Nanobody variants against a Frigoribacterium flavin reductase-like protein

The target is a flavin reductase-like domain-containing protein from Frigoribacterium.

Target sequence: MTLTTTLAPVDRSAFAVFPSGVAALAATGPAGPDGMVVSSFTVGASFDPPMVTFSARDDSATWARLREAPTLGVSVLAADQGELCLRLSSRTRAARFADVAYTTTPDGAVLLTGTPLRLECVVHREVPAGDHLVVILQVLGAEVDGSASPLVYHDTAFHSLQPIA

Starting nanobody, numbered sequentially along the chain: EVKLVESGGGLVQPGGSLRLSCAASGFLFGSYWMGWYRQTPGKQRDLVADIAELGFIEYGDSVKGRFTISRDNTKNTVYLQMNSLKPEDTAVYYCAASNIFYPSREYWGQGTQVTVSS

In silico complex, binder last:
Amino acid sequence: MTLTTTLAPVDRSAFAVFPSGVAALAATGPAGPDGMVVSSFTVGASFDPPMVTFSARDDSATWARLREAPTLGVSVLAADQGELCLRLSSRTRAARFADVAYTTTPDGAVLLTGTPLRLECVVHREVPAGDHLVVILQVLGAEVDGSASPLVYHDTAFHSLQPIA
Amino acid sequence: EVKLVESGGGLVQPGGSLRLSCAASGFLFGSYWMGWYRQTPGKQRDLVADIAELGFIEYGDSVKGRFTISRDNTKNTVYLQMNSLKPEDTAVYYCAASNIFYPSREYWGQGTQVTVSS
């Protein structure tokens, strides 16, 4: 005896129940630091060499600029950085990095201060997937701050982690 | 389909006030900026005011102190209180919404005319 079910057509709001981290992608551009935030960042695309992924719209102007950088910074945001996430998403591009603490690498990756994980990356591959590109990044180096707890995005809201009992 | 509907525009004397409203019909998925841009003929749209879901606000320089944006998240509606209006504020005012993680996807209203004239 087999139990079967028929699933409804998908509504994009259904994906809000999946909890995700929040990452900033940033690099030095011609007019100073440039960046974007994503909720699609994932680790573990490869372990040797180390690779991570995210998805960007295929028409993203910010990704079009960032992909040209020699290296790209990836910063996993901390639980107290919800305002930073909103600032980096500002529609006023020049305002994104106002009052934002960051460091740079020699090759121009921009890494946000106070974050639990900072990566310097190069683009390995971009794979079309519908209206997005799945971007695979090879990690050249990493810095971990074990004292910073990550920001969680779930049900269209920012959350912090709470340990189970 | 997401649709943004502006209201509250019109003709007003210098020094007067107007309140604009923008209501989203349909479903805006995720976290977003929602706010106002304005355009005069022959010029690009300029930021007037923008507000995120957590109440983070940005204003254009020429309207700071005179305009106030606010948001009613239960109705997916933003408001622009425009005080001390000047002839230079004459423009078509557009409501706009943009997801914080997918900023290249923007939703725009049809615009509402604000005219400041004696």

Nothing here is measured in a lab: the structures are predicted, and each outcome comes from a computed score for the interface.

Q: What does F101M do in the binder's CDR3 loop?

A: It causes a large predicted loss. F101 nestles among target residues V22, V37, V38, S39, C85 and Y153, while the methionine variant cannot be placed reliably. This mostly nonpolar pocket probably suits a flat ring better than a flexible chain.

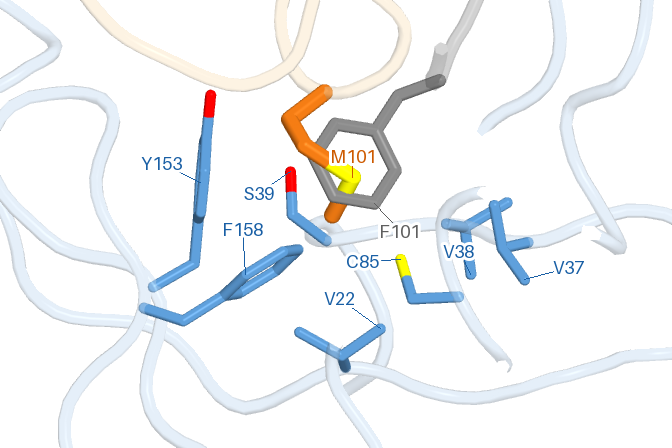
F101M near target V22, V37, C85 and Y153, with the old side chain gray, the new one orange and target residues blue. Here and below, any dashes link polar atoms that lie close in one sampled model; some don't hold up in repeat predictions, and the text doesn't count them.

Q: How do Y102D and S104D, both in CDR3, fare together?

A: Predicted binding is far stronger, and this becomes the working design. Y102 lies against target R57 and H132, whereas D102 forms a salt bridge with R57. Position 104 trades a hydrogen bond to target D59 for bonds to S60, T62 and the backbone of A61 and T62. Those backbone groups begin a helix, often a good site for a carboxylate. Either substitution could drive the gain.

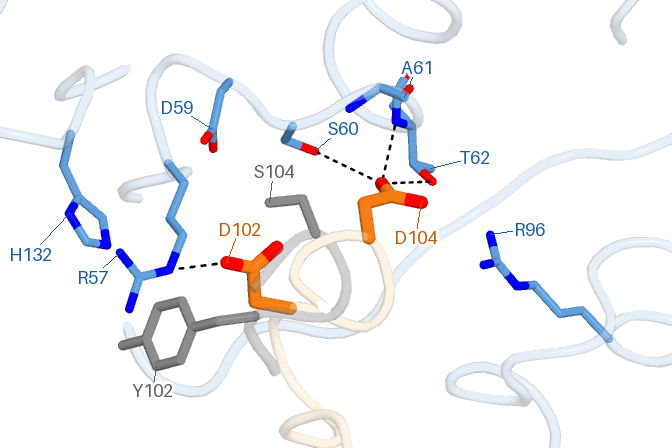
Y102D and S104D with target R57, S60, A61 and T62.

Q: What about G30A in CDR1 with A52G in CDR2?

A: The pair is inferior by the score. Position 30 only grazes target T156 either way, but glycine at 52 gives up alanine's contact with target L86. Binder S31 also loses its hydrogen bond to target Y153, and both losses may matter.

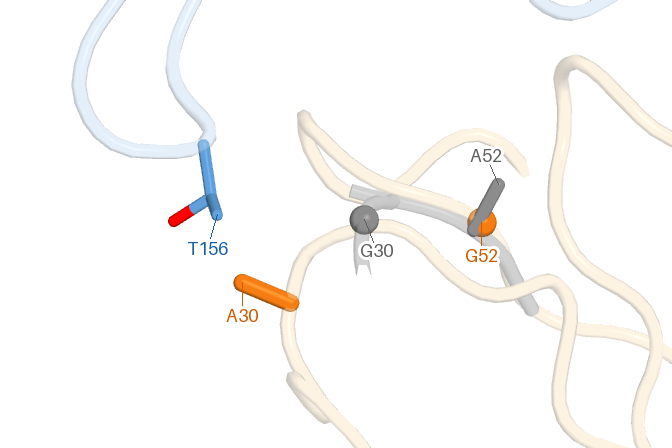
G30A and A52G with target T156, the old binder overlaid on the new pose.

Q: Does F27T in CDR1 make a difference?

A: Predicted binding is about the same, and F27 stays. The ring rests on target S13, while threonine finds no lasting partner. That contact may be dispensable, or offset by new ones from binder S98 and E106 to target R91.

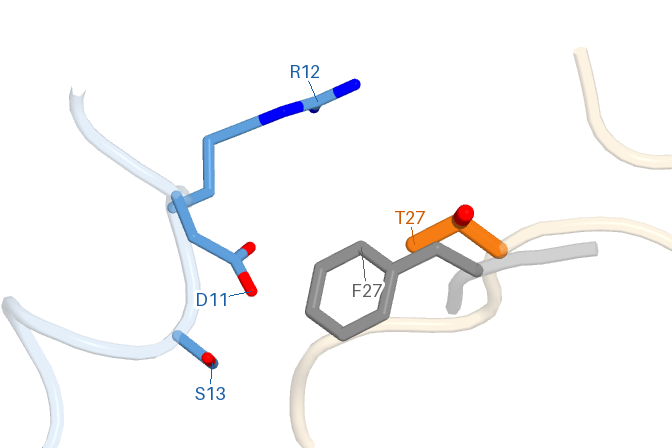
F27T beside target D11, R12 and S13.

Q: What happens with F101Y and D104W in CDR3?

A: The variant is far inferior by the score. It has no trustworthy pose, so the reasons are guesses: tyrosine may bring an unwelcome hydroxyl into the pocket around target V37, and tryptophan cannot copy aspartate's bonds to target A61 and T62.

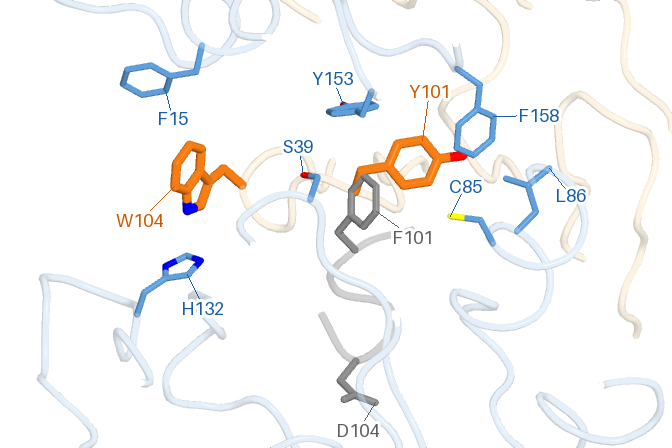
F101Y and D104W with target S39, C85, H132 and Y153.

Q: And E53D in CDR2 with F101H in CDR3?

A: Predicted binding is far weaker. E53 only brushes target L86, whereas F101 fills the pocket, and the variant's placement is uncertain. The smaller, more polar histidine is the likelier cause, though this round does not isolate it.

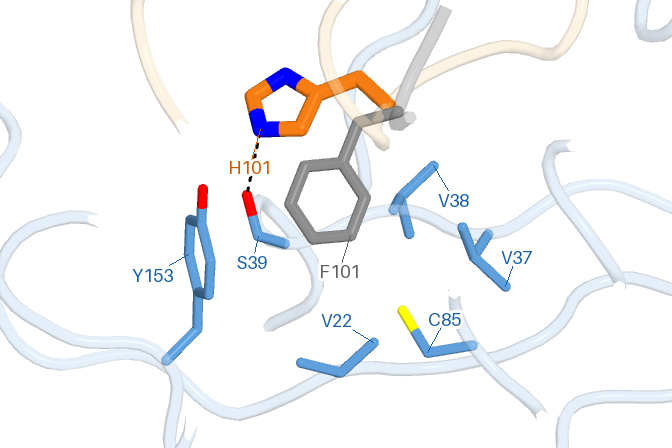
F101H with target V22, V37, V38, C85 and Y153.

Q: How does S31G in CDR1 combine with E106I in CDR3?

A: The result is a predicted gain, and both join the working design. Glycine gives up serine's hydrogen bond to target Y153, against which binder I100 now packs. Isoleucine leans on target R91, which E106 hardly reached, and binder S98 gains a hydrogen bond to that arginine. Closer packing may outweigh the lost contacts.

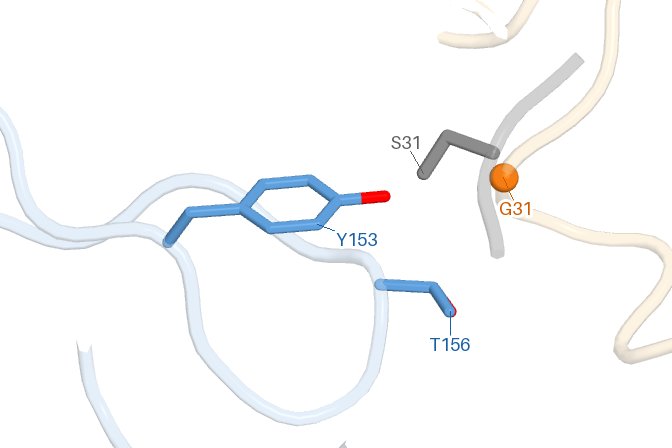
S31G beside target Y153 and T156.

Q: What follows from A96G and D104K in CDR3?

A: A large predicted loss follows. Position 96 loses its backbone hydrogen bond to target R91. D104 bonds to target A61 and T62 and, in the working design, pairs with target R96; lysine merely skims target R57 and D59. A positive charge seems poorly suited near these arginines.

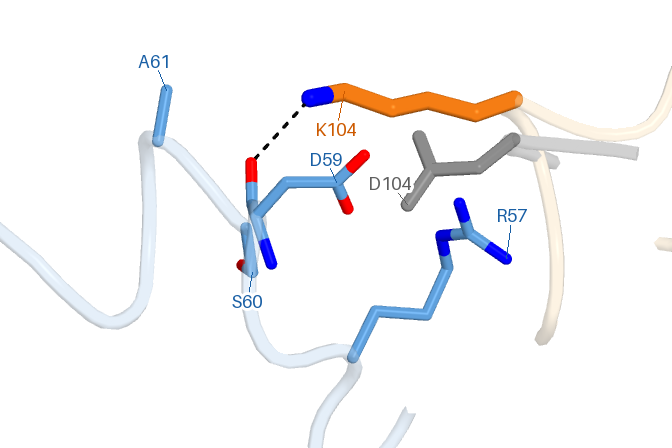
D104K with target R57, D59, S60 and A61, the old binder overlaid on the new pose.

Q: What if A52Y in CDR2 accompanies D104W in CDR3?

A: Predicted binding is much weaker. Tyrosine stays on target L86 and adds hydrogen bonds to Y153 and the T156 backbone, but binder L54 leaves target L86 and F158, perhaps through crowding. Tryptophan lies along target R57, D59 and S60 without replacing aspartate's polar bonds.

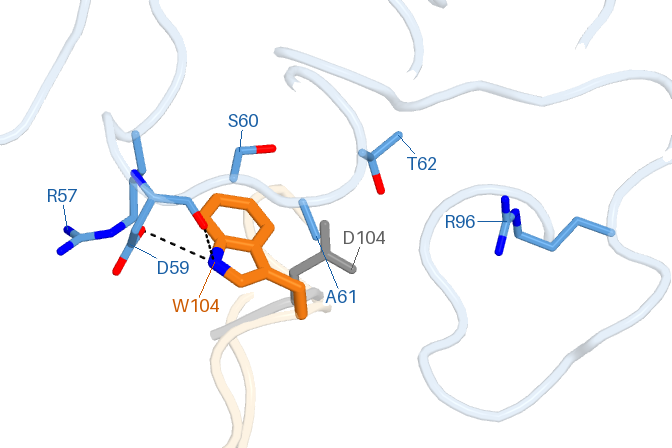
D104W with target R57, D59, S60, T62 and R96.

Q: What does E53M in CDR2 do alone?

A: It is superior by the score and enters the working design. Glutamate makes only glancing contact with target L86, whereas methionine settles against L86, A157 and F158. A flexible, uncharged side chain appears to cover this greasy patch without the cost of burying a charge.

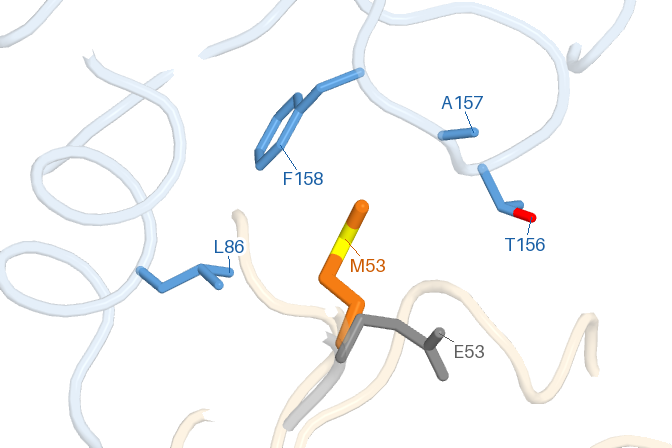
E53M beside target L86, A157 and F158.

Q: How do E58I in CDR2 and S98R in CDR3 compare with that?

A: They bring a predicted loss. Isoleucine cannot keep glutamate's hydrogen bond to target S90. Arginine still touches target R91, but its hydrogen bond goes to the S89 backbone instead. Binder W33 also loses its packing on target S89 through R91, which may contribute.

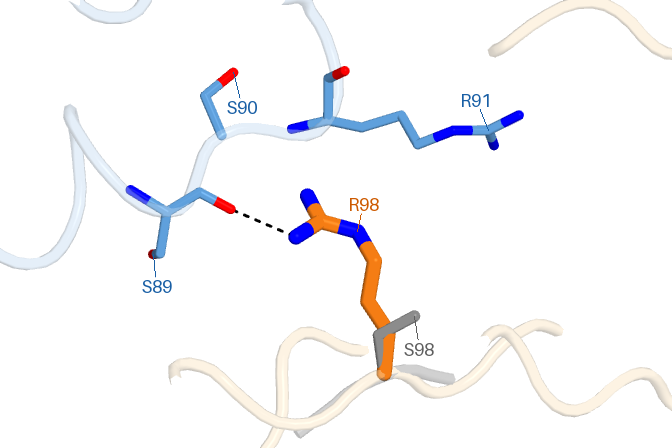
S98R beside target S89, S90 and R91.

Q: What comes of G31F in CDR1 with R105D in CDR3?

A: This design is far inferior by the score. Unlike glycine, F31 packs against target T156, A157 and F158, and D105 turns a like-charge encounter with target R57 into a salt bridge. These favorable-looking contacts do not explain the result. The cost may lie elsewhere, as binder L28 leaves target S13 and T156, and binder M53 leaves target L86.

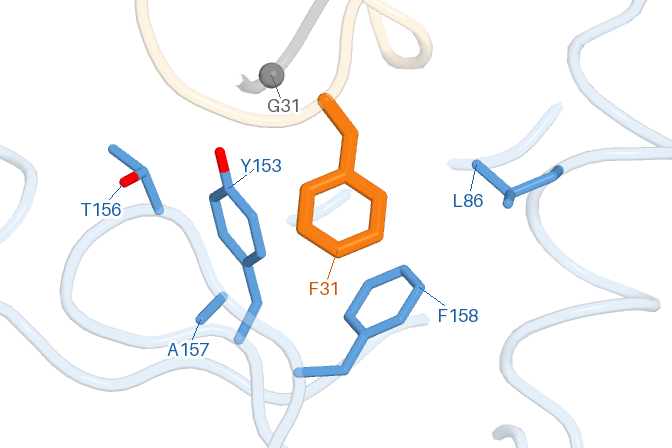
G31F with target L86, T156, A157 and F158.

Q: How about A97E and I106E in CDR3?

A: The predicted loss is large. Position 97 remains at the fringe of target R91, while E106 keeps the packing on it and adds a salt bridge. The contacts offer no clear reason for the drop.

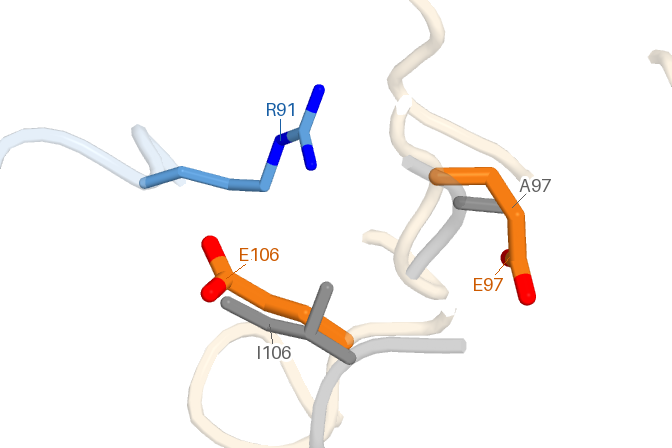
A97E and I106E around target R91.

Q: What is the effect of W33G in CDR1 with N99D in CDR3?

A: Predicted binding is far weaker. W33 covers target S89, S90 and R91 and hydrogen-bonds to S89, while glycine offers just a backbone bond to R91. D99 gains a salt bridge to target R12 where asparagine had no steady partner, but the variant may miss the broad ring more.

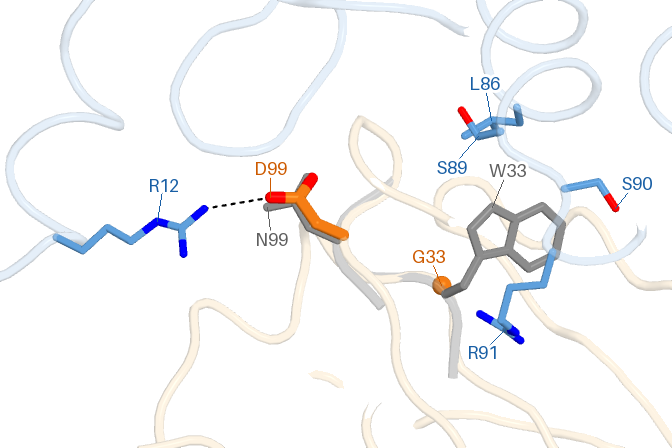
W33G and N99D with target R12, S89, S90 and R91.

Q: And W33R by itself?

A: It is inferior by the score. The new residue hydrogen-bonds to target L86, S89 and R91, yet no longer packs on S89 or S90, and binder A96 loses its bond to target R91. Polar bonds seem an incomplete replacement for tryptophan's flat face.

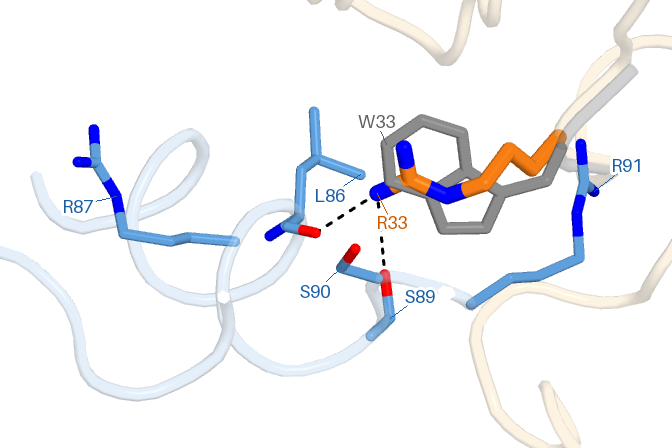
W33R with target L86, S89, S90 and R91.

Q: Where do F56M in CDR2 and R105E in CDR3 land?

A: They are about level by the score and are not kept. Methionine holds phenylalanine's contacts with target E83 and L86 but misses R87. E105 replaces a like charge near target R57 with a salt bridge, while binder D102 loses its own, so the changes may cancel.

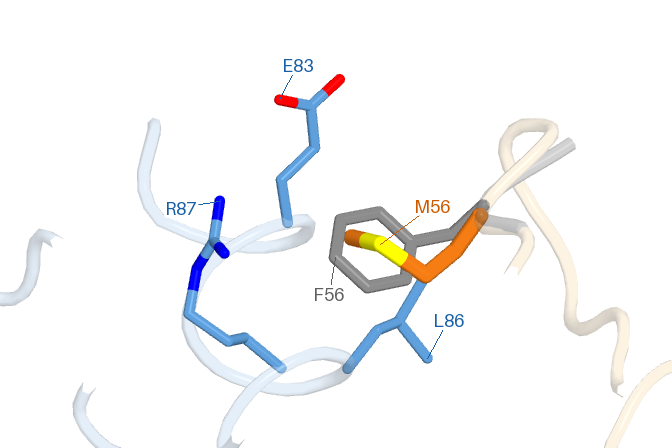
F56M beside target E83, L86 and R87.

The best design in the series carries S31G, E53M, Y102D, S104D and E106I. Its interface is confidently modelled, and its predicted binding is far stronger than the starting nanobody's.

Final sequence: EVKLVESGGGLVQPGGSLRLSCAASGFLFGGYWMGWYRQTPGKQRDLVADIAMLGFIEYGDSVKGRFTISRDNTKNTVYLQMNSLKPEDTAVYYCAASNIFDPDRIYWGQGTQVTVSS

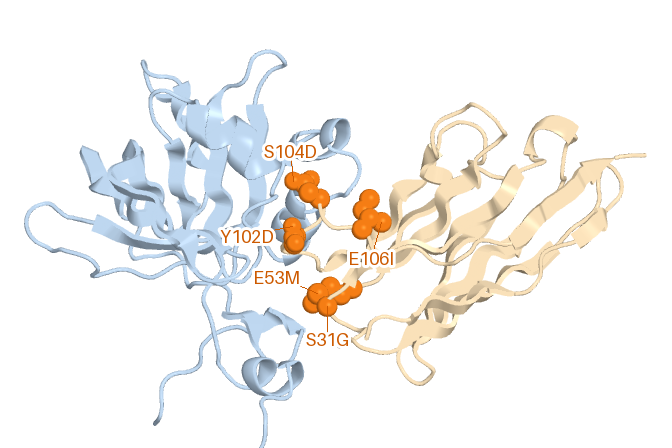
The whole final complex, target pale blue and binder pale orange, with side chains that differ from the start as orange spheres.

The predictions favor aromatic anchors on the binder: phenylalanine at 101 in the target pocket lined by V22, V37, C85 and Y153, and tryptophan at 33 across target S89 to R91. Around target L86 and F158, they favor a nonpolar CDR2 surface made of A52, M53 and L54, with M53 the only gain isolated.

They also favor aspartates at binder 102 and 104, the first facing target R57 and the second target A61, T62 and R96. Target R91 is held by a salt bridge from binder D50, hydrogen bonds from S98 and the A96 backbone, and packing from I106, which is favored together with G31. Binder positions 27, 56 and 105 appear to allow some variation.

The predictions argue against replacing F101 or W33. On the less direct evidence of paired substitutions, they also disfavor lysine or tryptophan at 104 and large rings at 31 or 52. An added salt bridge is no guarantee of a predicted gain, so check what packing the rest of the binder keeps.